# Fitting a minibinder to the C-terminal surface of TsaE

Near its C-terminus, the tRNA threonylcarbamoyladenosine biosynthesis protein TsaE from a Syntrophomonadaceae bacterium presents a leucine-rich helix, followed by a loop and a short strand. A 71-residue minibinder covered this surface, mainly with its first and third helices.

Target sequence: MILKSIYIHTERPEDTFQVGAVIGQTLPAGSVVCLYGDLGAGKTKLTQGIGSGLGVKEPINSPTFTLINLYQGRLPLYHLDLYRLVEPEELEELGWEDYIYGEGIAVIEWPEKLHGQLPASYLKIRLDQMETATEEQRQLIIEGIGRAGSELMHLILANLAVLKNIKISTR

Starting binder: SKLTEKQKEQVEIGELFAEALEEYQENPSEDPEETFEIVFAEFAKKLEPIKDKSAVETAKKNFKLQVEKIQ

Co-folded model of the target and the binder:
């Protein structure tokens, strides 16, 4: 069985934001989105888009010191940024499982810090700067993990195809 | 699954869209317009059972737009 991934090429940060907005408009309750990529790859810009698509009115900023910020749109948005996580006890004290297994939308930057403690189904999104691209171009690789994750991936694809300034391919 | 019936149809559209796009990309030919017509016809046929006809027309339009970016 060949697992399919969606490859999205964006030209500008605004395109990454619009991809996020479609995702935020589309995701059902309980969805988990894991964002991978280096510093500056666009994870926070994508999260800002997701928040916009959910109808979040507050500015969305990285939760530098708290590891998590909570927002309310049509569903609760749990924005976790684990970049600064040092001790396993910090994660447990955060009560992170309530957010990831809850009924809102969890968006997790730096999910590597969870050491594989992820639900069976989720969206995996990797953002990379392309090797031969301009500084602003990005590649987003979206993969649905598990059956429910695969459904989320295809649901998003059906809605992403309206965006004029992105190029979509599959593998 | 917690998906609505409308969302389940959108999942099916997304699956068919991904299949059509992959088929177009993996079957290069001397005549890209001929390849498009064959793939699009099959895509459109598979979309016929979908009840939300507005979503079907949107998907067809979007497939054409994405193919144009490849050409």
């Amino acid at each position: 069985m060949i697992l399919k991934s969606i490859y999205i090429h964006t030209e500008r940060p605004e395109d990454t934001f619009q991809v996020g907005a479609v995702i935020g408009q589309t995701l059902p309750a309980g969805s988990v989105v894991c964002l991978y990529g280096d510093l500056g790859a666009g994870k926070t810009k994508l999260t800002q888009g997701i928040g916009s698509g959910l109808g979040v009115k507050e500015p969305i900023n990285s939760p530098t010191f708290t590891l998590i910020n909570l927002y309310q749109g049509r569903l609760p948005l749990y924005h976790l940024d684990l970049y600064r996580l040092v001790e396993p006890e910090e994660l447990e004290e955060l009560g992170w499982e309530d957010y990831i297994y809850g009924e809102g939308i969890a968006v997790i930057e730096w999910p590597e810090k969870l050491h594989g403690q992820l639900p069976a189904s989720y969206l995996k999104i990797r953002l990379d700067q392309m090797e031969t691209a301009t500084e602003e171009q990005r590649q987003l690789i979206i993969e649905g993990i598990g059956r429910a994750g695969s459904e989320l991936m295809h649901l998003i694809l059906a809605n992403l195809a309206v965006l004029k300034n992105i190029k979509i391919s599959t593998r | 699954s917690k998906l609505t019936e409308k969302q389940k149809e959108q999942v099916e559209i997304g699956e068919l869209f991904a299949e059509a796009l992959e088929e177009y990309q993996e079957n290069p030919s001397e005549d890209p317009e001929e390849t498009f017509e064959i793939v699009f016809a099959e895509f459109a046929k598979k979309l016929e059972p979908i009840k939300d006809k507005s979503a079907v027309e949107t998907a067809k339009k979007n497939f054409k737009l994405q193919v144009e970016k490849i050409q």

Every structure here, and every gain, loss or tie in binding, was computed rather than measured. Each variant was built on the working design, meaning the best one up to that point.

## The target's helix and the strand beyond it

V11->I enlarged a valine in binder helix 1 that rested against target E151 and L155. The predicted interaction with the target suffered, and the starting design was retained. The variant could not be placed reliably, so no contacts explain the loss.

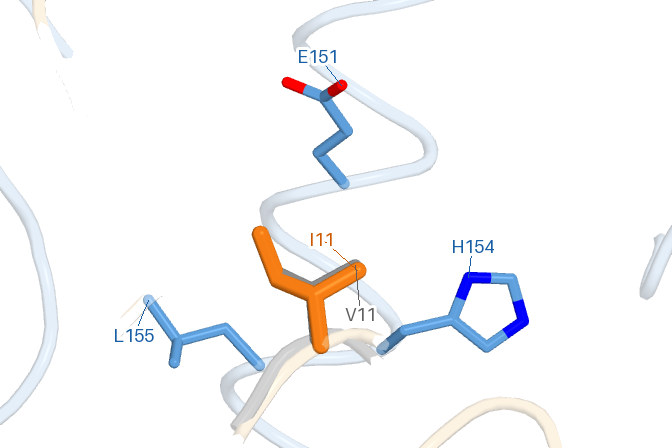
V11->I beside target E151, H154 and L155, with the old side chain gray, the new one orange and target residues blue. Throughout, dashed lines are the polar contacts of just the one model drawn; a bond that most other predictions lack is treated as absent in the text.

E22->R + Q66->I changed both helices. Binder E22 had formed a salt bridge with target K4, while Q66 lay against target I168 and hydrogen-bonded to its backbone. Modelled binding strength shrank sharply, and the pair was dropped. No trustworthy pose emerged. Arginine reverses the charge and an isoleucine side chain cannot hydrogen-bond, so either could have been responsible.

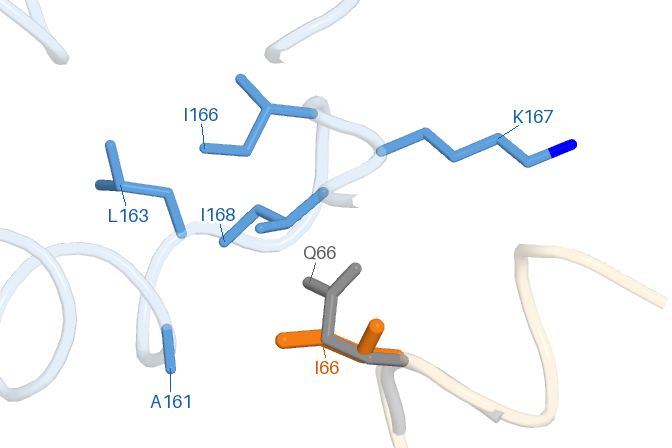
Q66->I laid onto the earlier pose, near target A161, I166 and I168.

L3->F + I70->L altered a leucine in the binder's N-terminal loop that touched target E151, and a helix 3 isoleucine that grazed target K167. The pair yielded a much tighter predicted binder and became the working design. F3 reached target P28, E151, L152 and L155, and L70 settled against K167. Binder L21, E22 and Q25 also gained contacts with target T170. The aromatic ring probably covered more nonpolar surface, although neither substitution was tested alone.

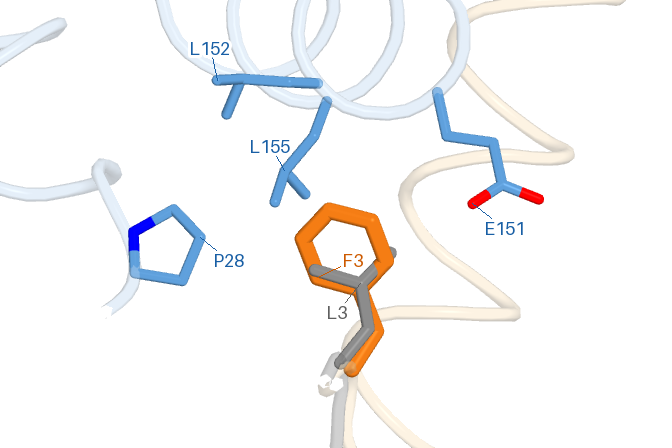
L3->F among target P28, E151, L152 and L155.

V11->W + K69->L replaced the valine over target E151 and L155, along with a helix 3 lysine that touched target K167 and hydrogen-bonded to the backbone of L163, K164 and I166. The computed interaction suffered badly, and neither change was kept. There was no dependable pose, but tryptophan may have been too bulky, and leucine lacks the amino group that lysine offers to backbone carbonyls.

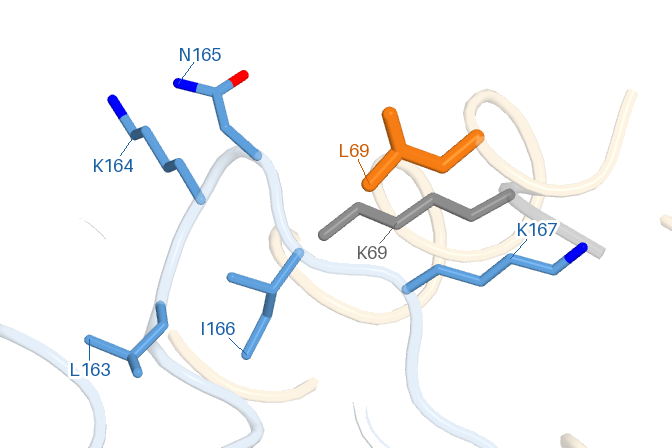
K69->L beside the target stretch from L163 to K167.

V11->I + L65->E combined isoleucine at the same site with a change to a helix 3 leucine that only brushed target A161. Predicted binding strength grew, and both were carried forward. I11 kept the valine's partners and E65 formed a salt bridge with target K164, while binder F3 lost contact with target P28. The charge pair is a plausible explanation, since V11->I alone had been unfavorable, but the binder had also changed at positions 3 and 70 since then.

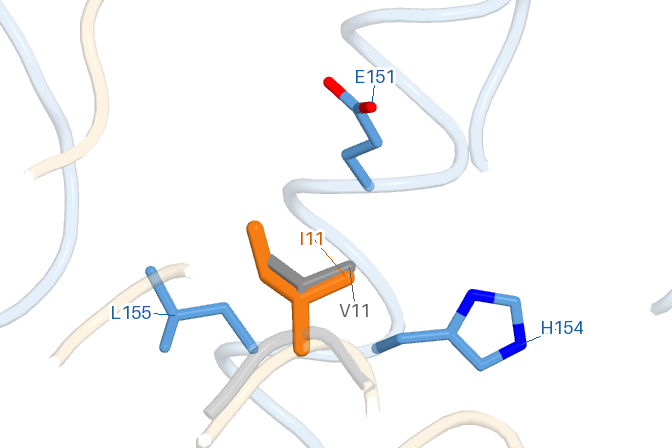
V11->I with target E151, H154 and L155.

## The binder's N-terminal loop and helix 1

K2->R replaced a loop lysine that skimmed target P28, A29 and G30. It yielded a binder predicted to be about equivalent to the working design and was not adopted. R2 hydrogen-bonded to the backbone of target A29, a bond perhaps worth little at an edge where water competes.

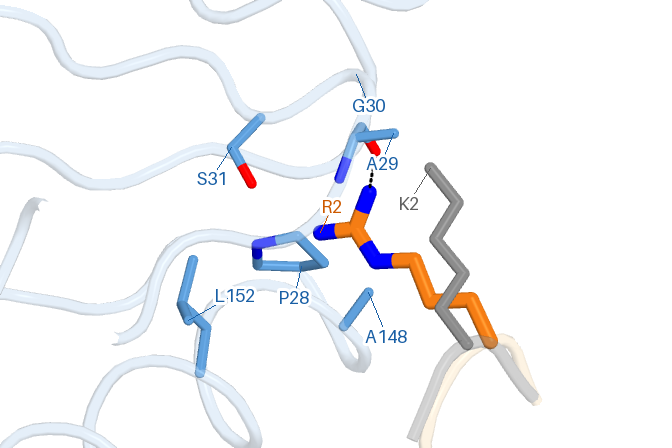
K2->R near target P28, A29 and G30.

G14->N added a side chain where helix 1 passed lightly over target H154, L157 and A158. The modelled interaction suffered heavily, so glycine stayed. The binder took a different pose, with N14 touching target T66 and hydrogen-bonding to N69 and the backbone of I68. The original arrangement probably left no room for asparagine.

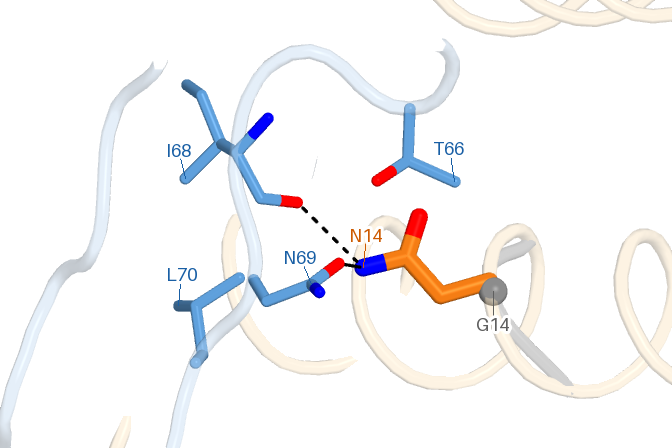
G14->N with the old binder laid onto the new pose, near target T66, I68 and N69.

I11->T + E65->L changed the isoleucine on target E151 and L155 and the glutamate paired with target K164. Expected binding strength shrank greatly, and the variant was discarded. It had no reliable placement. Threonine would bring a hydroxyl to a nonpolar contact and leucine cannot form the salt bridge, so both may have contributed.

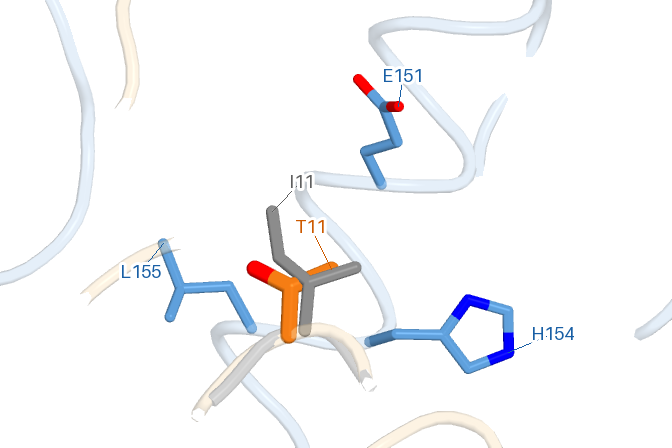
I11->T laid onto the earlier pose, beside target E151, H154 and L155.

E19->S + E22->Q removed two negative charges from helix 1. E19 had no consistent partner, whereas E22 leaned on target T170. The pair yielded a looser predicted binder and was set aside. S19 remained unengaged, Q22 only grazed target M1, T170 and R171, and binder L21 and Q25 lost their respective packing and hydrogen bond with T170. Glutamate at 22 may have helped seat this end of the helix.

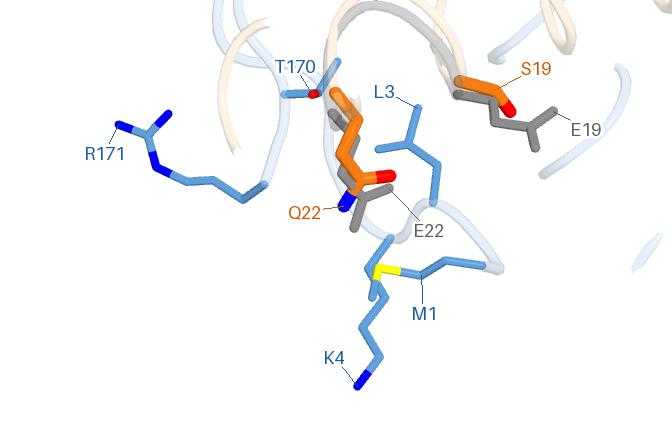
E19->S + E22->Q near target M1, K4, T170 and R171.

## The end of the target's helix and its two termini

N62->A trimmed a helix 3 asparagine lying against target A161 and V162. The predicted interaction benefited, and alanine joined the working design. A62 kept both contacts, while new hydrogen bonds linked binder Q10 to target N159 and binder Q66 to the backbone of target A161 and I166. A small nonpolar side chain likely suited this patch and let nearby polar groups reach their partners.

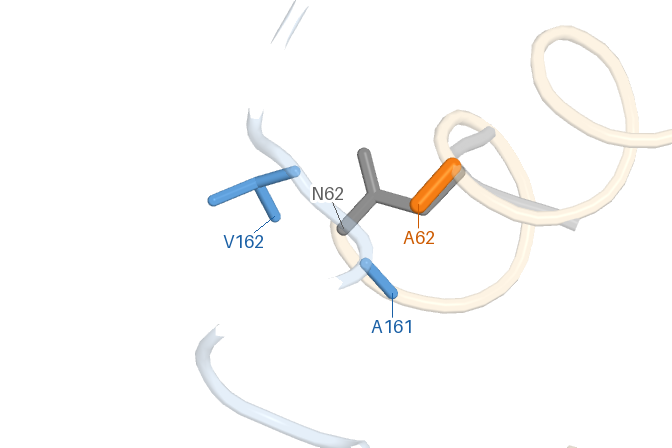
N62->A against target A161 and V162.

A18->R put a long, charged side chain in place of a helix 1 alanine that touched target L3. Computed binding strength shrank steeply, and alanine was retained. No convincing pose was found; arginine was probably hard to accommodate in a snug, nonpolar spot.

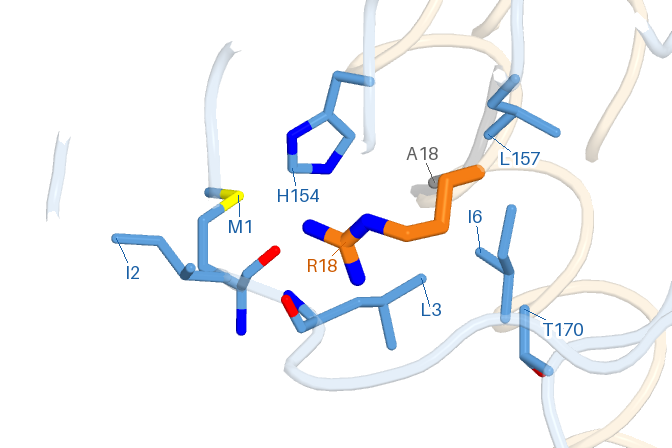
A18->R laid onto the earlier pose, near target L3, I6, H154 and L157.

E26->Y, at the end of helix 1, replaced a glutamate that scarcely reached target R171. It yielded a binder of roughly equal predicted affinity and was not kept. Y26 lay against R171 and hydrogen-bonded to it, but the backbone of binder Q25 lost its own bond to that arginine, suggesting an even trade.

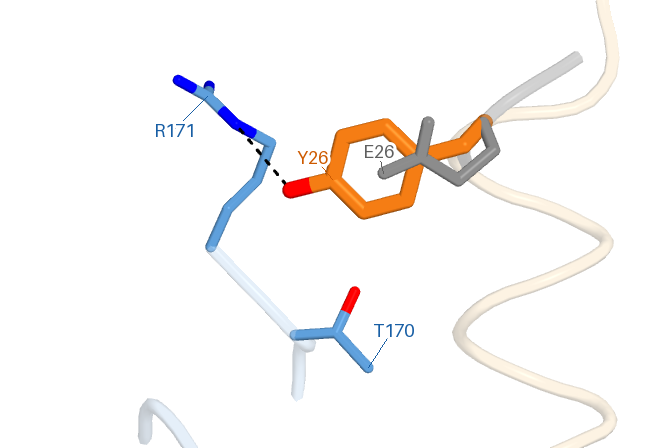
E26->Y beside target T170 and R171.

T58->Q + E65->Q changed a helix 3 threonine in faint contact with target V162 and the glutamate bridging to target K164. Modelled binding strength persisted, leaving the working design unchanged. Q58 rested on V162, while Q65 had no lasting contact. Either the new packing offset the lost salt bridge, or that bridge mattered little here.

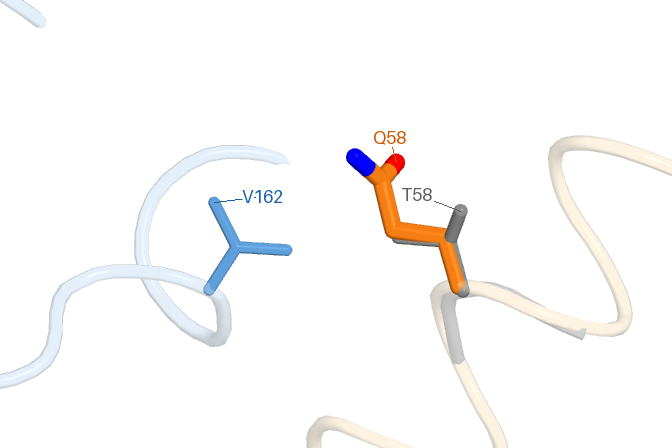
T58->Q next to target V162.

## Helix 1 and its flanking loops

K2->R + N27->G altered two binder loop residues, neither in steady contact with the target in this working design. The predicted interaction was essentially unaffected, and the pair was left out. R2 touched target P28 and bonded to the backbone of A29, G27 stayed free, and binder Q10 lost its bond to target N159. These small changes may have cancelled.

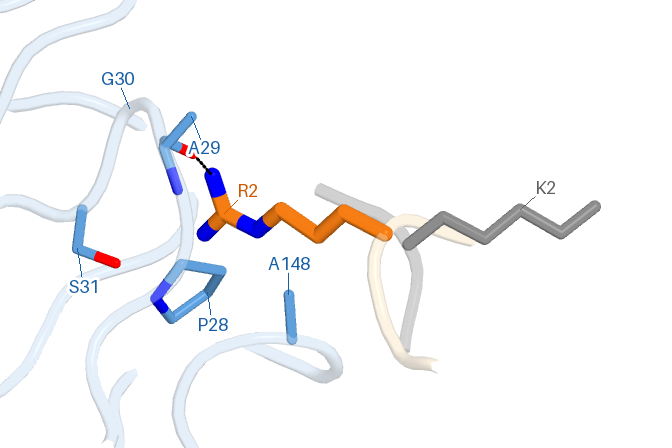
K2->R beside target P28, A29 and G30.

A18->S + E22->K replaced the alanine on target L3 and the glutamate on target T170. Expected binding strength shrank, and neither was adopted. S18 still touched L3, while K22 contacted target M1 instead of T170. A hydroxyl beside leucine, the charge reversal, or both could account for the decline.

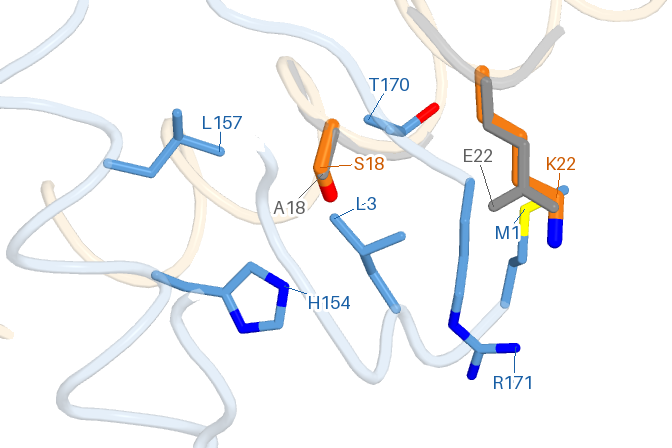
A18->S + E22->K near target M1, L3 and T170.

K2->R + S29->K changed two binder loop positions without stable target partners. It yielded a binder computed to be on a par with the working design, which stayed in place. R2 merely brushed target A29 and A148, and K29 found no regular partner, consistent with both lying outside the main interface.

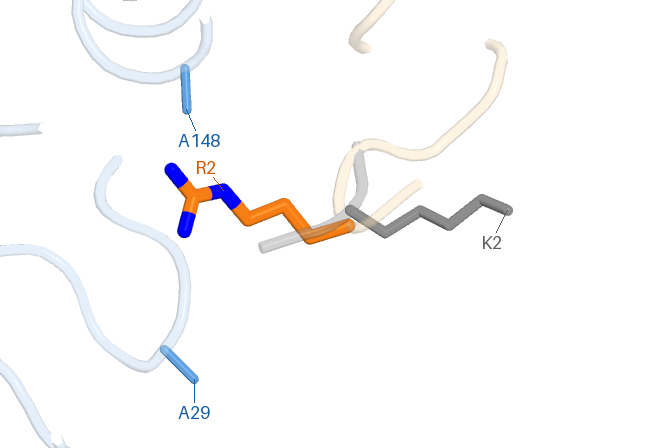
K2->R near target A29 and A148.

## The whole interface

The best design carried L3->F + V11->I + N62->A + L65->E + I70->L and was predicted to bind far better than the start, with a confidently modelled interface.

Final binder: SKFTEKQKEQIEIGELFAEALEEYQENPSEDPEETFEIVFAEFAKKLEPIKDKSAVETAKKAFKEQVEKLQ

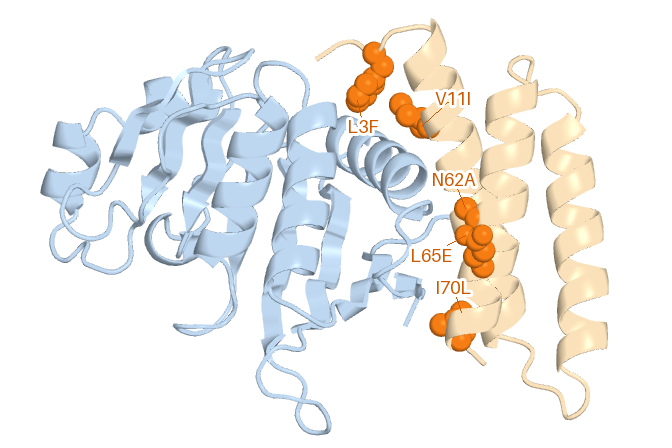
The final complex, with the target pale blue, the binder pale orange and side chains that differ from the start as orange spheres.

The predictions favored nonpolar cover for the target's helix: binder F3 and I11 around target L155, F17 on target L157 and A161, and a small alanine at 62 against target A161 and V162. Among the retained substitutions, only that alanine showed its benefit alone. Along the target's loop and strand, the favored design used binder Q66 and K69 to hydrogen-bond to the backbone, with L70 against target K167. Binder E65 paired with target K164, though it appeared replaceable when Q58 came with the change.

The predictions also favored keeping binder G14 and A18 small and retaining E22 beside target T170, although every replacement of E22 came with a second substitution. They argued against bulk at 14 or 18 and, on the evidence of paired changes, against tryptophan or threonine at 11 and nonpolar replacements at 66 or 69. Extra contacts at the rim, from binder positions 2 and 26, brought no clear predicted gain.